A minibinder against an NTF2-family protein

The starting design is an 89-residue helical minibinder that lies against a nuclear transport factor 2 (NTF2) family protein from Actinomycetes, possibly one domain of it.

Target: MSTSTVPAIQRWHDLVQSPDTEALRDLLDDDVVFRSPAMYAPKHGKDQAETFLWAALQVLAPTLRYHQEWLDGDSAVLLFTADVNGLEVSGVDIVRWNSADRFTEFTVMIRPLKGLESVVGAIGAQLEAVQ

Starting binder: SLSKEVQKAMKQMIKLMKEIYDNSDSDPDEDVIEKFKEILKKQLKKIKDEKDKDDLYDIYYILFVYFKNKFEERAKKKKKKKKKKKKKN

This is the structural model for those sequences.
Amino acid sequence: MSTSTVPAIQRWHDLVQSPDTEALRDLLDDDVVFRSPAMYAPKHGKDQAETFLWAALQVLAPTLRYHQEWLDGDSAVLLFTADVNGLEVSGVDIVRWNSADRFTEFTVMIRPLKGLESVVGAIGAQLEAVQ
Amino acid sequence: SLSKEVQKAMKQMIKLMKEIYDNSDSDPDEDVIEKFKEILKKQLKKIKDEKDKDDLYDIYYILFVYFKNKFEERAKKKKKKKKKKKKKN
Repeated sequence: MSTSTVPAIQRWHDLVQSPDTEALRDLLDDDVVFRSPAMYAPKHGKDQAETFLWAALQVLAPTLRYHQEWLDGDSAVLLFTADVNGLEVSGVDIVRWNSADRFTEFTVMIRPLKGLESVVGAIGAQLEAVQ
Repeated sequence: SLSKEVQKAMKQMIKLMKEIYDNSDSDPDEDVIEKFKEILKKQLKKIKDEKDKDDLYDIYYILFVYFKNKFEERAKKKKKKKKKKKKKN
């Protein structure tokens, strides 16, 4: 069970343990920028960021484990591992929050390539399922 | 959420890619890749907004990887069945 002294990060850890769409929306600033390791274009605003972050959370949360946190003012790097369809991944969440403890930036980077492809494919499955 | 134009294009791409997957053998080939590219090209022609085009490219890539993985998994199962059959015979 992951913990943090930063309120926004602790809320993210709680969300990973017990995913909830309203909690996710409340954690994101209206003007948040989300950057996926699978997408070229940054996603601007709470609605777009939630769509892709929720899909990523469904894919990653079951096996997601955080190992280390580096803090610098209102930003952090969070090191994680996960296992998606039998392929282990490791990566980082690069986050920034505001004075209301809401995320204004959320960037995800993942290695290795085959593991990233497993994550991307599972996100694709989520997108197909909601059609 | 994604724009209505992008959502419409995404829905159409999923439908057409799934039809190609369902009607193909287990191994992906150049014909399948070409058909996927044509689907993207047709949907992009309907999109005028540059931000929407960027979103559609991202969605296409995600779906491409998803179906590529499905083709690979189907081919893997086919090879397993062949090995089992040869071993029993």

The binder's third helix makes most of the contacts. Its D55 and D58 form salt bridges with K43 in a target loop, I62 rests on target M39, V120 and I123, and V65, Y66, K68 and N69 follow the target helix from E117 to E128. Binder L2 and I14 add contacts at either end. Structures and outcomes are computed rather than measured, with each effect resting on a model's scoring of the interface.

Each mutant is made from, and compared with, the best design so far. Changes always name binder residues.

1. Q: What does N69Q do, in the third helix? A: Predicted affinity rises, and the change is kept. Glutamine makes the same hydrogen bond to the backbone of target E117 as asparagine, while binder K68 loses its salt bridge to E117. The longer amide may reach more comfortably, but the contacts do not explain the gain.

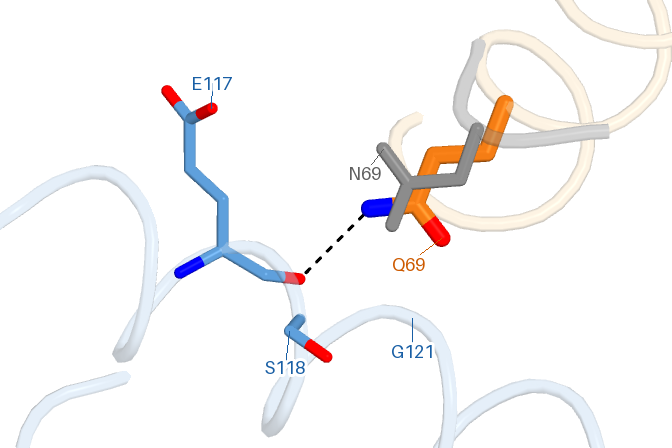
N69Q near target E117, S118 and G121, with the old side chain gray, the new one orange and the target's residues blue. Dashes in these pictures mark polar contacts in a single prediction; the discussion ignores those that don't recur across predictions.

2. Q: How does K11L fare, in the first helix? A: It is expected to reduce affinity and is dropped. Lysine grazes target Q131, whereas leucine rests against it. Nothing in this closer contact accounts for the loss.

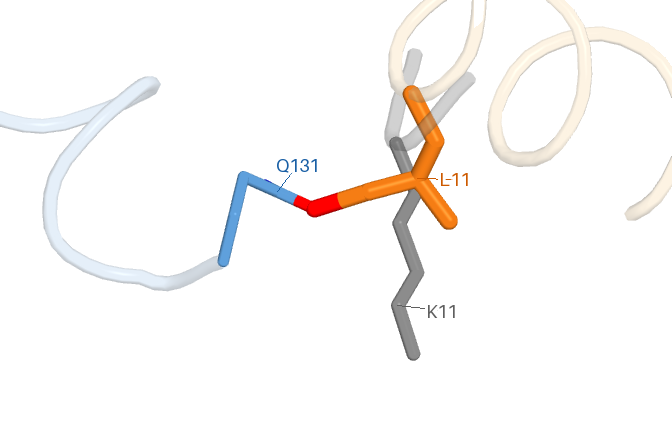
K11L beside target Q131.

3. Q: What follows from I47M, D55L and Y66H? A: The mutant is superior by the score, and all three carry forward. Position 55 trades a salt bridge to target K43 and a hydrogen bond to Q48 for packing against K43, Q48 and F52, whose aromatic ring plausibly suits leucine. Histidine gives up tyrosine's contact with target G121 but retains G124, A125 and the hydrogen bond to E128. Loop position 47 stays off the interface. The credit cannot be divided.

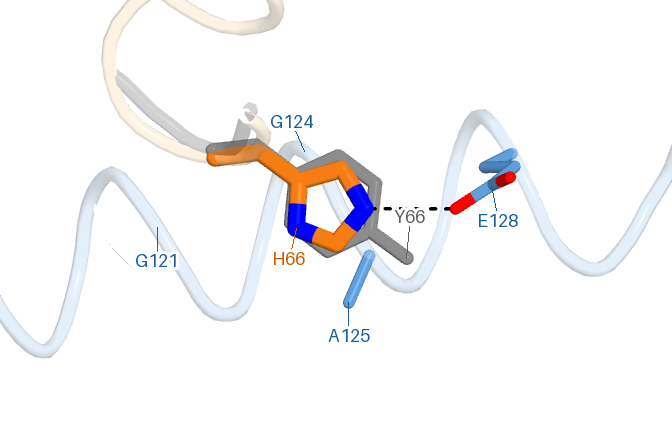
Y66H with target G121, G124, A125 and E128.

4. Q: And L55G, I59L and H66T? A: Predicted affinity falls sharply, and the model cannot place the binder reliably. Glycine removes a side chain from target F52 and tends to weaken helices, I59L reshapes another contact with F52, and threonine may be too short to reach target E128. Any of these could contribute.

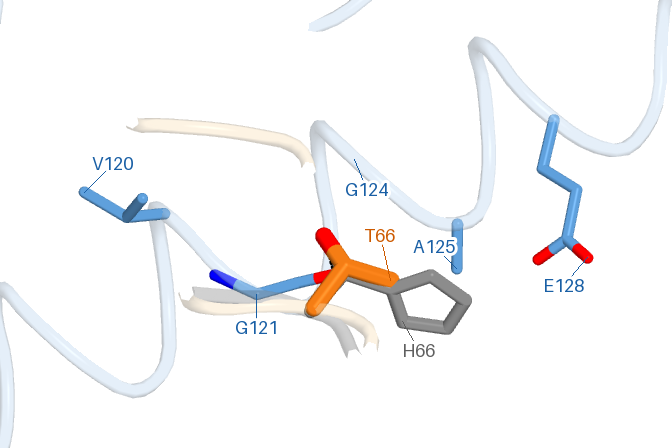
H66T with target V120, G121, G124, A125 and E128.

5. Q: What about S26V, K84G and K88S, all in loops? A: They are predicted to be harmless but bring no gain, so are not kept. None holds a contact with the target before or after, though binder M10 slips off target L127.

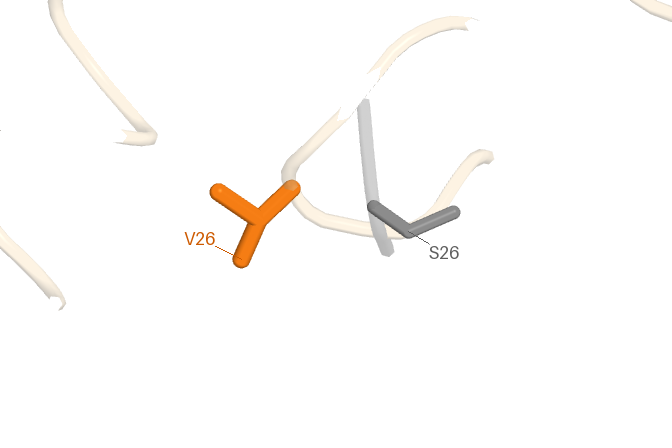
S26V, with no target residue close enough to draw.

6. Q: How do S1N, L2Q, D58Y and K70Y fare? A: The mutant is far inferior by the score, and its placement is uncertain. D58 normally hydrogen-bonds to the backbone of target Y40 and pairs with K43, and tyrosine lacks the charge for that pairing. L2Q also makes a residue packed against target Q48 and T51 polar. S1 binds target D47 through its backbone and K70 only brushes E128, so those side chains may matter less.

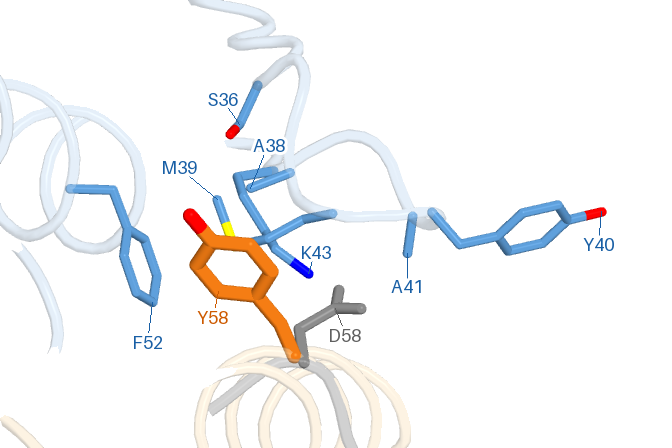
D58Y overlaid on the earlier design's pose, with target M39, Y40, A41 and K43.

7. Q: What comes of S1Q, D58L and H66S? A: They are expected to reduce affinity greatly, again leaving no dependable binding mode. Leucine can make none of D58's polar bonds, and serine offers little to replace H66 against target G124, A125 and E128. Suspicion falls on both, though neither is isolated.

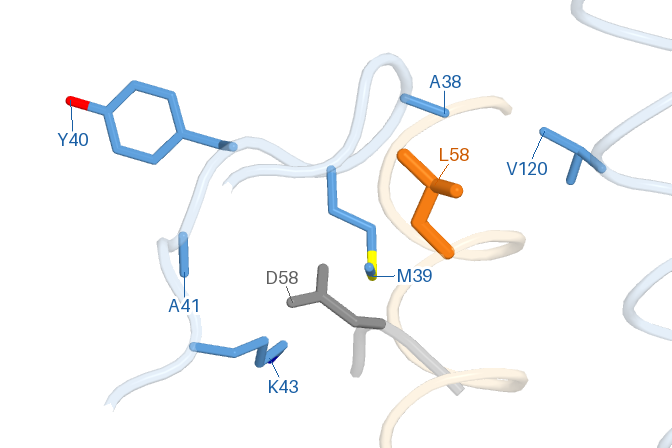
D58L with target M39, Y40, A41 and K43.

8. Q: What do K11V, Y61N, V65A and K70R do? A: Predicted affinity holds level, and they are set aside. Valine settles against target Q131, asparagine loses tyrosine's faint contacts with A38 and V120, and alanine still reaches V120. Arginine turns a glancing contact with target E128 into a salt bridge. Either these effects are small or they cancel.

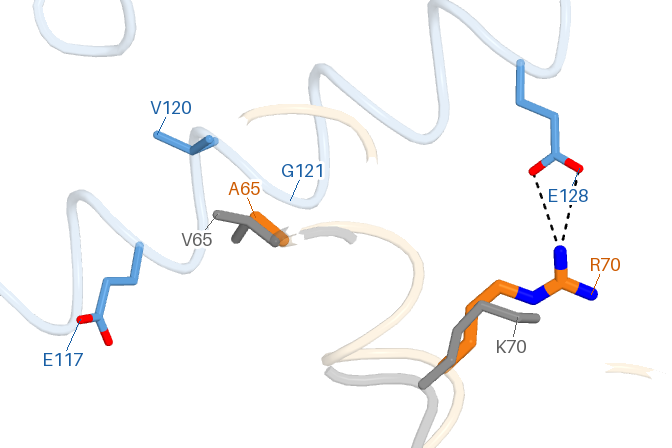
V65A and K70R with target E117, V120, G121 and E128.

9. Q: What happens with L2F, K18P, I62V and Q69I? A: The set is predicted to be harmful. The smaller V62 loses target I123 while picking up G124, and I69 cannot make glutamine's hydrogen bond to E117. F2 shifts from target Q48 toward F52, which binder I59 leaves. Proline gives up a faint contact with target E128 and may also distort the first helix.

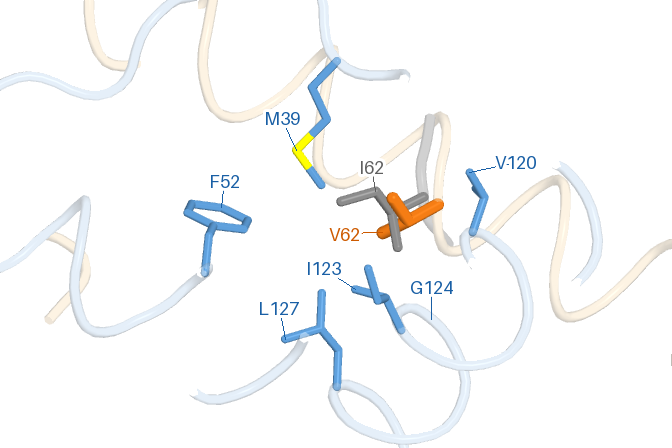
I62V with target M39, V120, I123 and G124.

10. Q: How about K18Y, Y61V, I62F and L63Y? A: Predicted affinity drops steeply. Yet F62 adds target A38, F52 and L127 to isoleucine's partners, Y63 lies against G124, L127 and E128, and Y18 hydrogen-bonds to E128. Meanwhile V61 loses touch with the target, and binder M10, I14 and H66 lose their packing on L127, Q131 and E128, respectively. The new rings may crowd out a better fit.

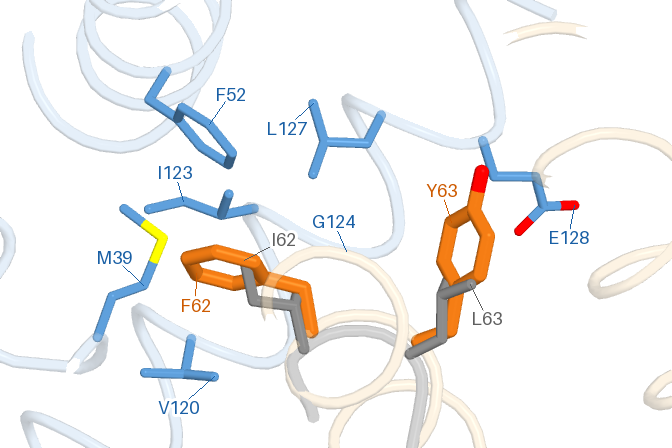
I62F and L63Y with target M39, F52, V120, I123, L127 and E128.

11. Q: What is the effect of E5K, E30Q and K51E? A: The mutant is about equal by the score and is not adopted. At position 51, in the third helix, glutamate accepts a hydrogen bond from target Q48 where lysine had no lasting contact. The other two positions remain clear of the target.

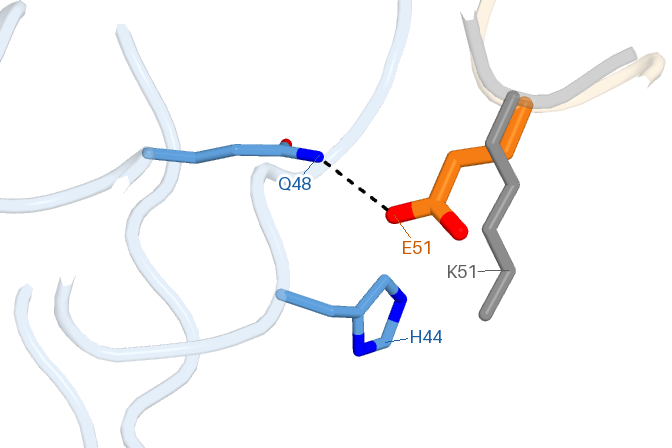
K51E near target H44 and Q48.

12. Q: And K51E with K80A, K85P and K86L? A: This set is expected to enhance affinity, and all four are kept. E51 again bonds to target Q48, while the other changes remove lysines near the binder's C-terminus, off the interface. Because the same bond comes with no gain in mutant 11, it cannot simply take the credit. Reduced positive charge might help, but the contacts leave this open.

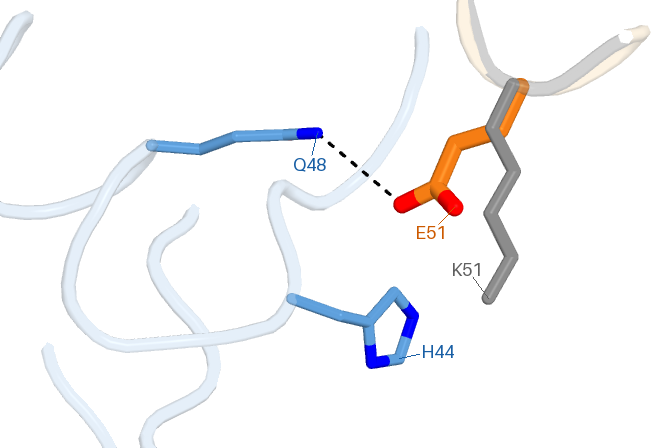
K51E with target H44 and Q48.

13. Q: What do Q12A, D27A, A75N and K84G bring? A: Predicted affinity is essentially unchanged, and they are left behind. These positions engage no target residue before or after. Binder M10 again leaves target L127 without evident cost.

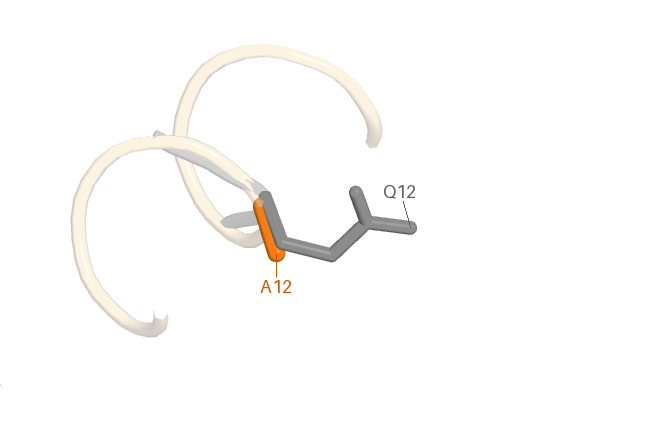
Q12A, with no target residue within drawing range.

14. Q: What results from I14Y, E51I, L55F and I62S? A: Together they are predicted to be very harmful. Small, polar S62 only skims the hydrophobic patch that isoleucine fills, a likely cause. I51 trades the hydrogen bond to target Q48 for contact with H44, F55 shifts from K43 toward T51, and Y14 bonds to E128 but leaves Q131. Binder D58 also loses its bond to the backbone of target Y40.

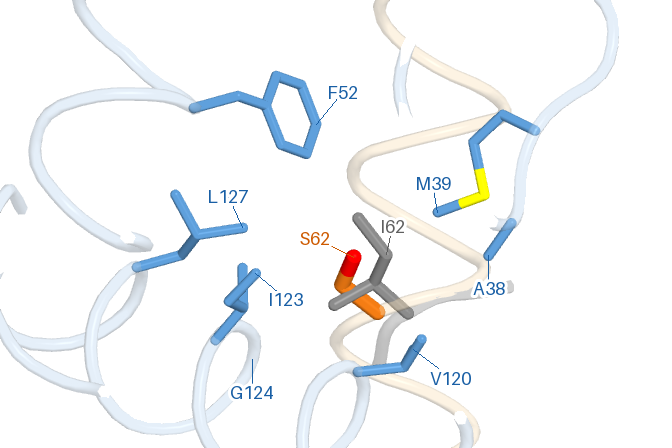
I62S with target A38, M39, V120 and I123.

15. Q: What does S3P do, near the N-terminus? A: It is neutral by the score and is not retained. Proline just brushes target Q48, where serine had no regular contact, and binder D58 gains packing against target Y40. Neither seems to count for much.

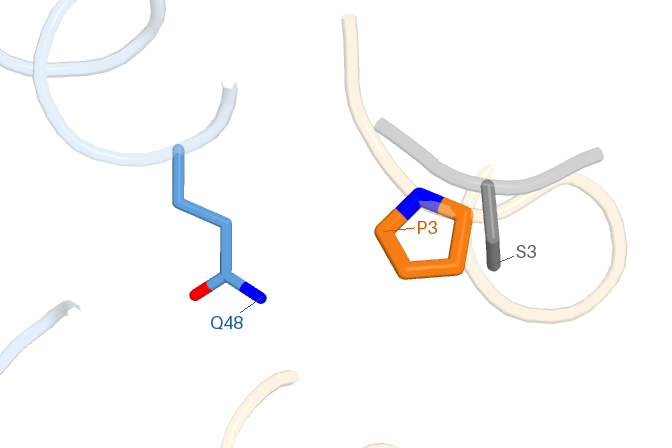
S3P near target Q48.

16. Q: How does S26V fare alone? A: It is predicted to be harmless, without a benefit to carry forward. Neither serine nor valine in this loop engages the target, consistent with mutant 5.

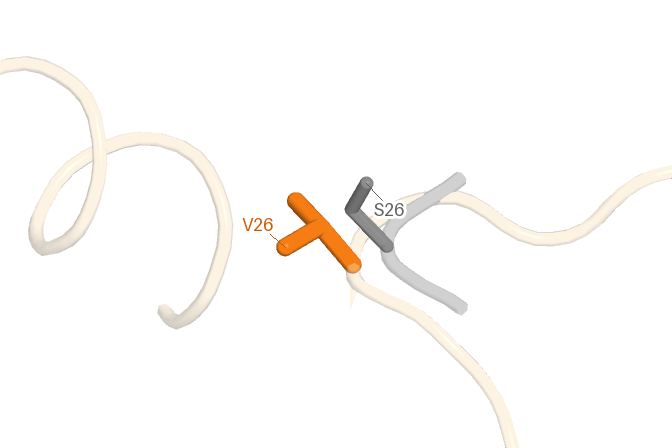
S26V, with no target residue near enough to show.

17. Q: And K87P, in the tail? A: Predicted affinity stays about the same, so lysine remains. Neither residue keeps contact with the target, and removing a tail lysine evidently does not guarantee a gain.

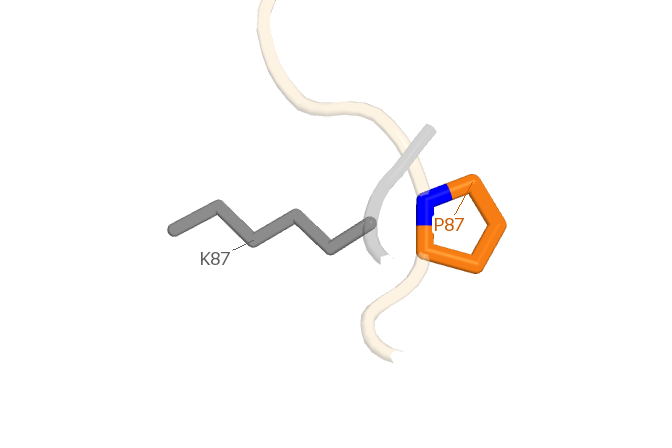
K87P, with no target residue close enough to appear.

The best design overall is mutant 12, which carries I47M, K51E, D55L, Y66H, N69Q, K80A, K85P and K86L. It is far superior to the start by the score, and its interface is predicted with confidence.

Final binder: SLSKEVQKAMKQMIKLMKEIYDNSDSDPDEDVIEKFKEILKKQLKKMKDEEDKDLLYDIYYILFVHFKQKFEERAKKKKAKKKKPLKKN

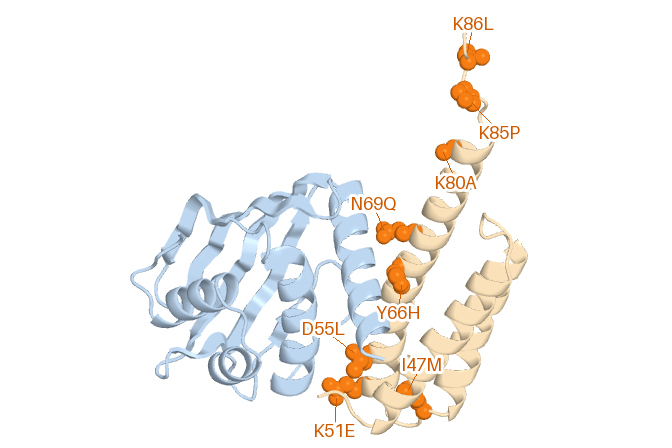
The final complex, with the target pale blue, the binder pale orange and side chains that differ from the start as orange spheres.

What does this target want? The predictions favor a helix with a hydrophobic center and polar anchors. At the center, binder I62 covers target A38, M39, V120 and I123, while L2, L55 and I59 gather around F52. Among the anchors, acidic D58 binds the target's Y40 and A41 backbone and K43, H66 bonds to E128, and the amide of Q69 reaches the E117 backbone. Binder E51 adds a bond to target Q48 of uncertain value, and position 65 appears to accept valine or alanine against V120.

The predictions argue against losing the aspartate at 58, small side chains at 66, glycine at 55, and shrinking or enlarging I62, although each is tested only alongside other changes. Leucine at 11 is unfavorable on its own. Extra contacts do not reliably raise predicted affinity, and mutants that alter only positions off the interface leave it about where it was.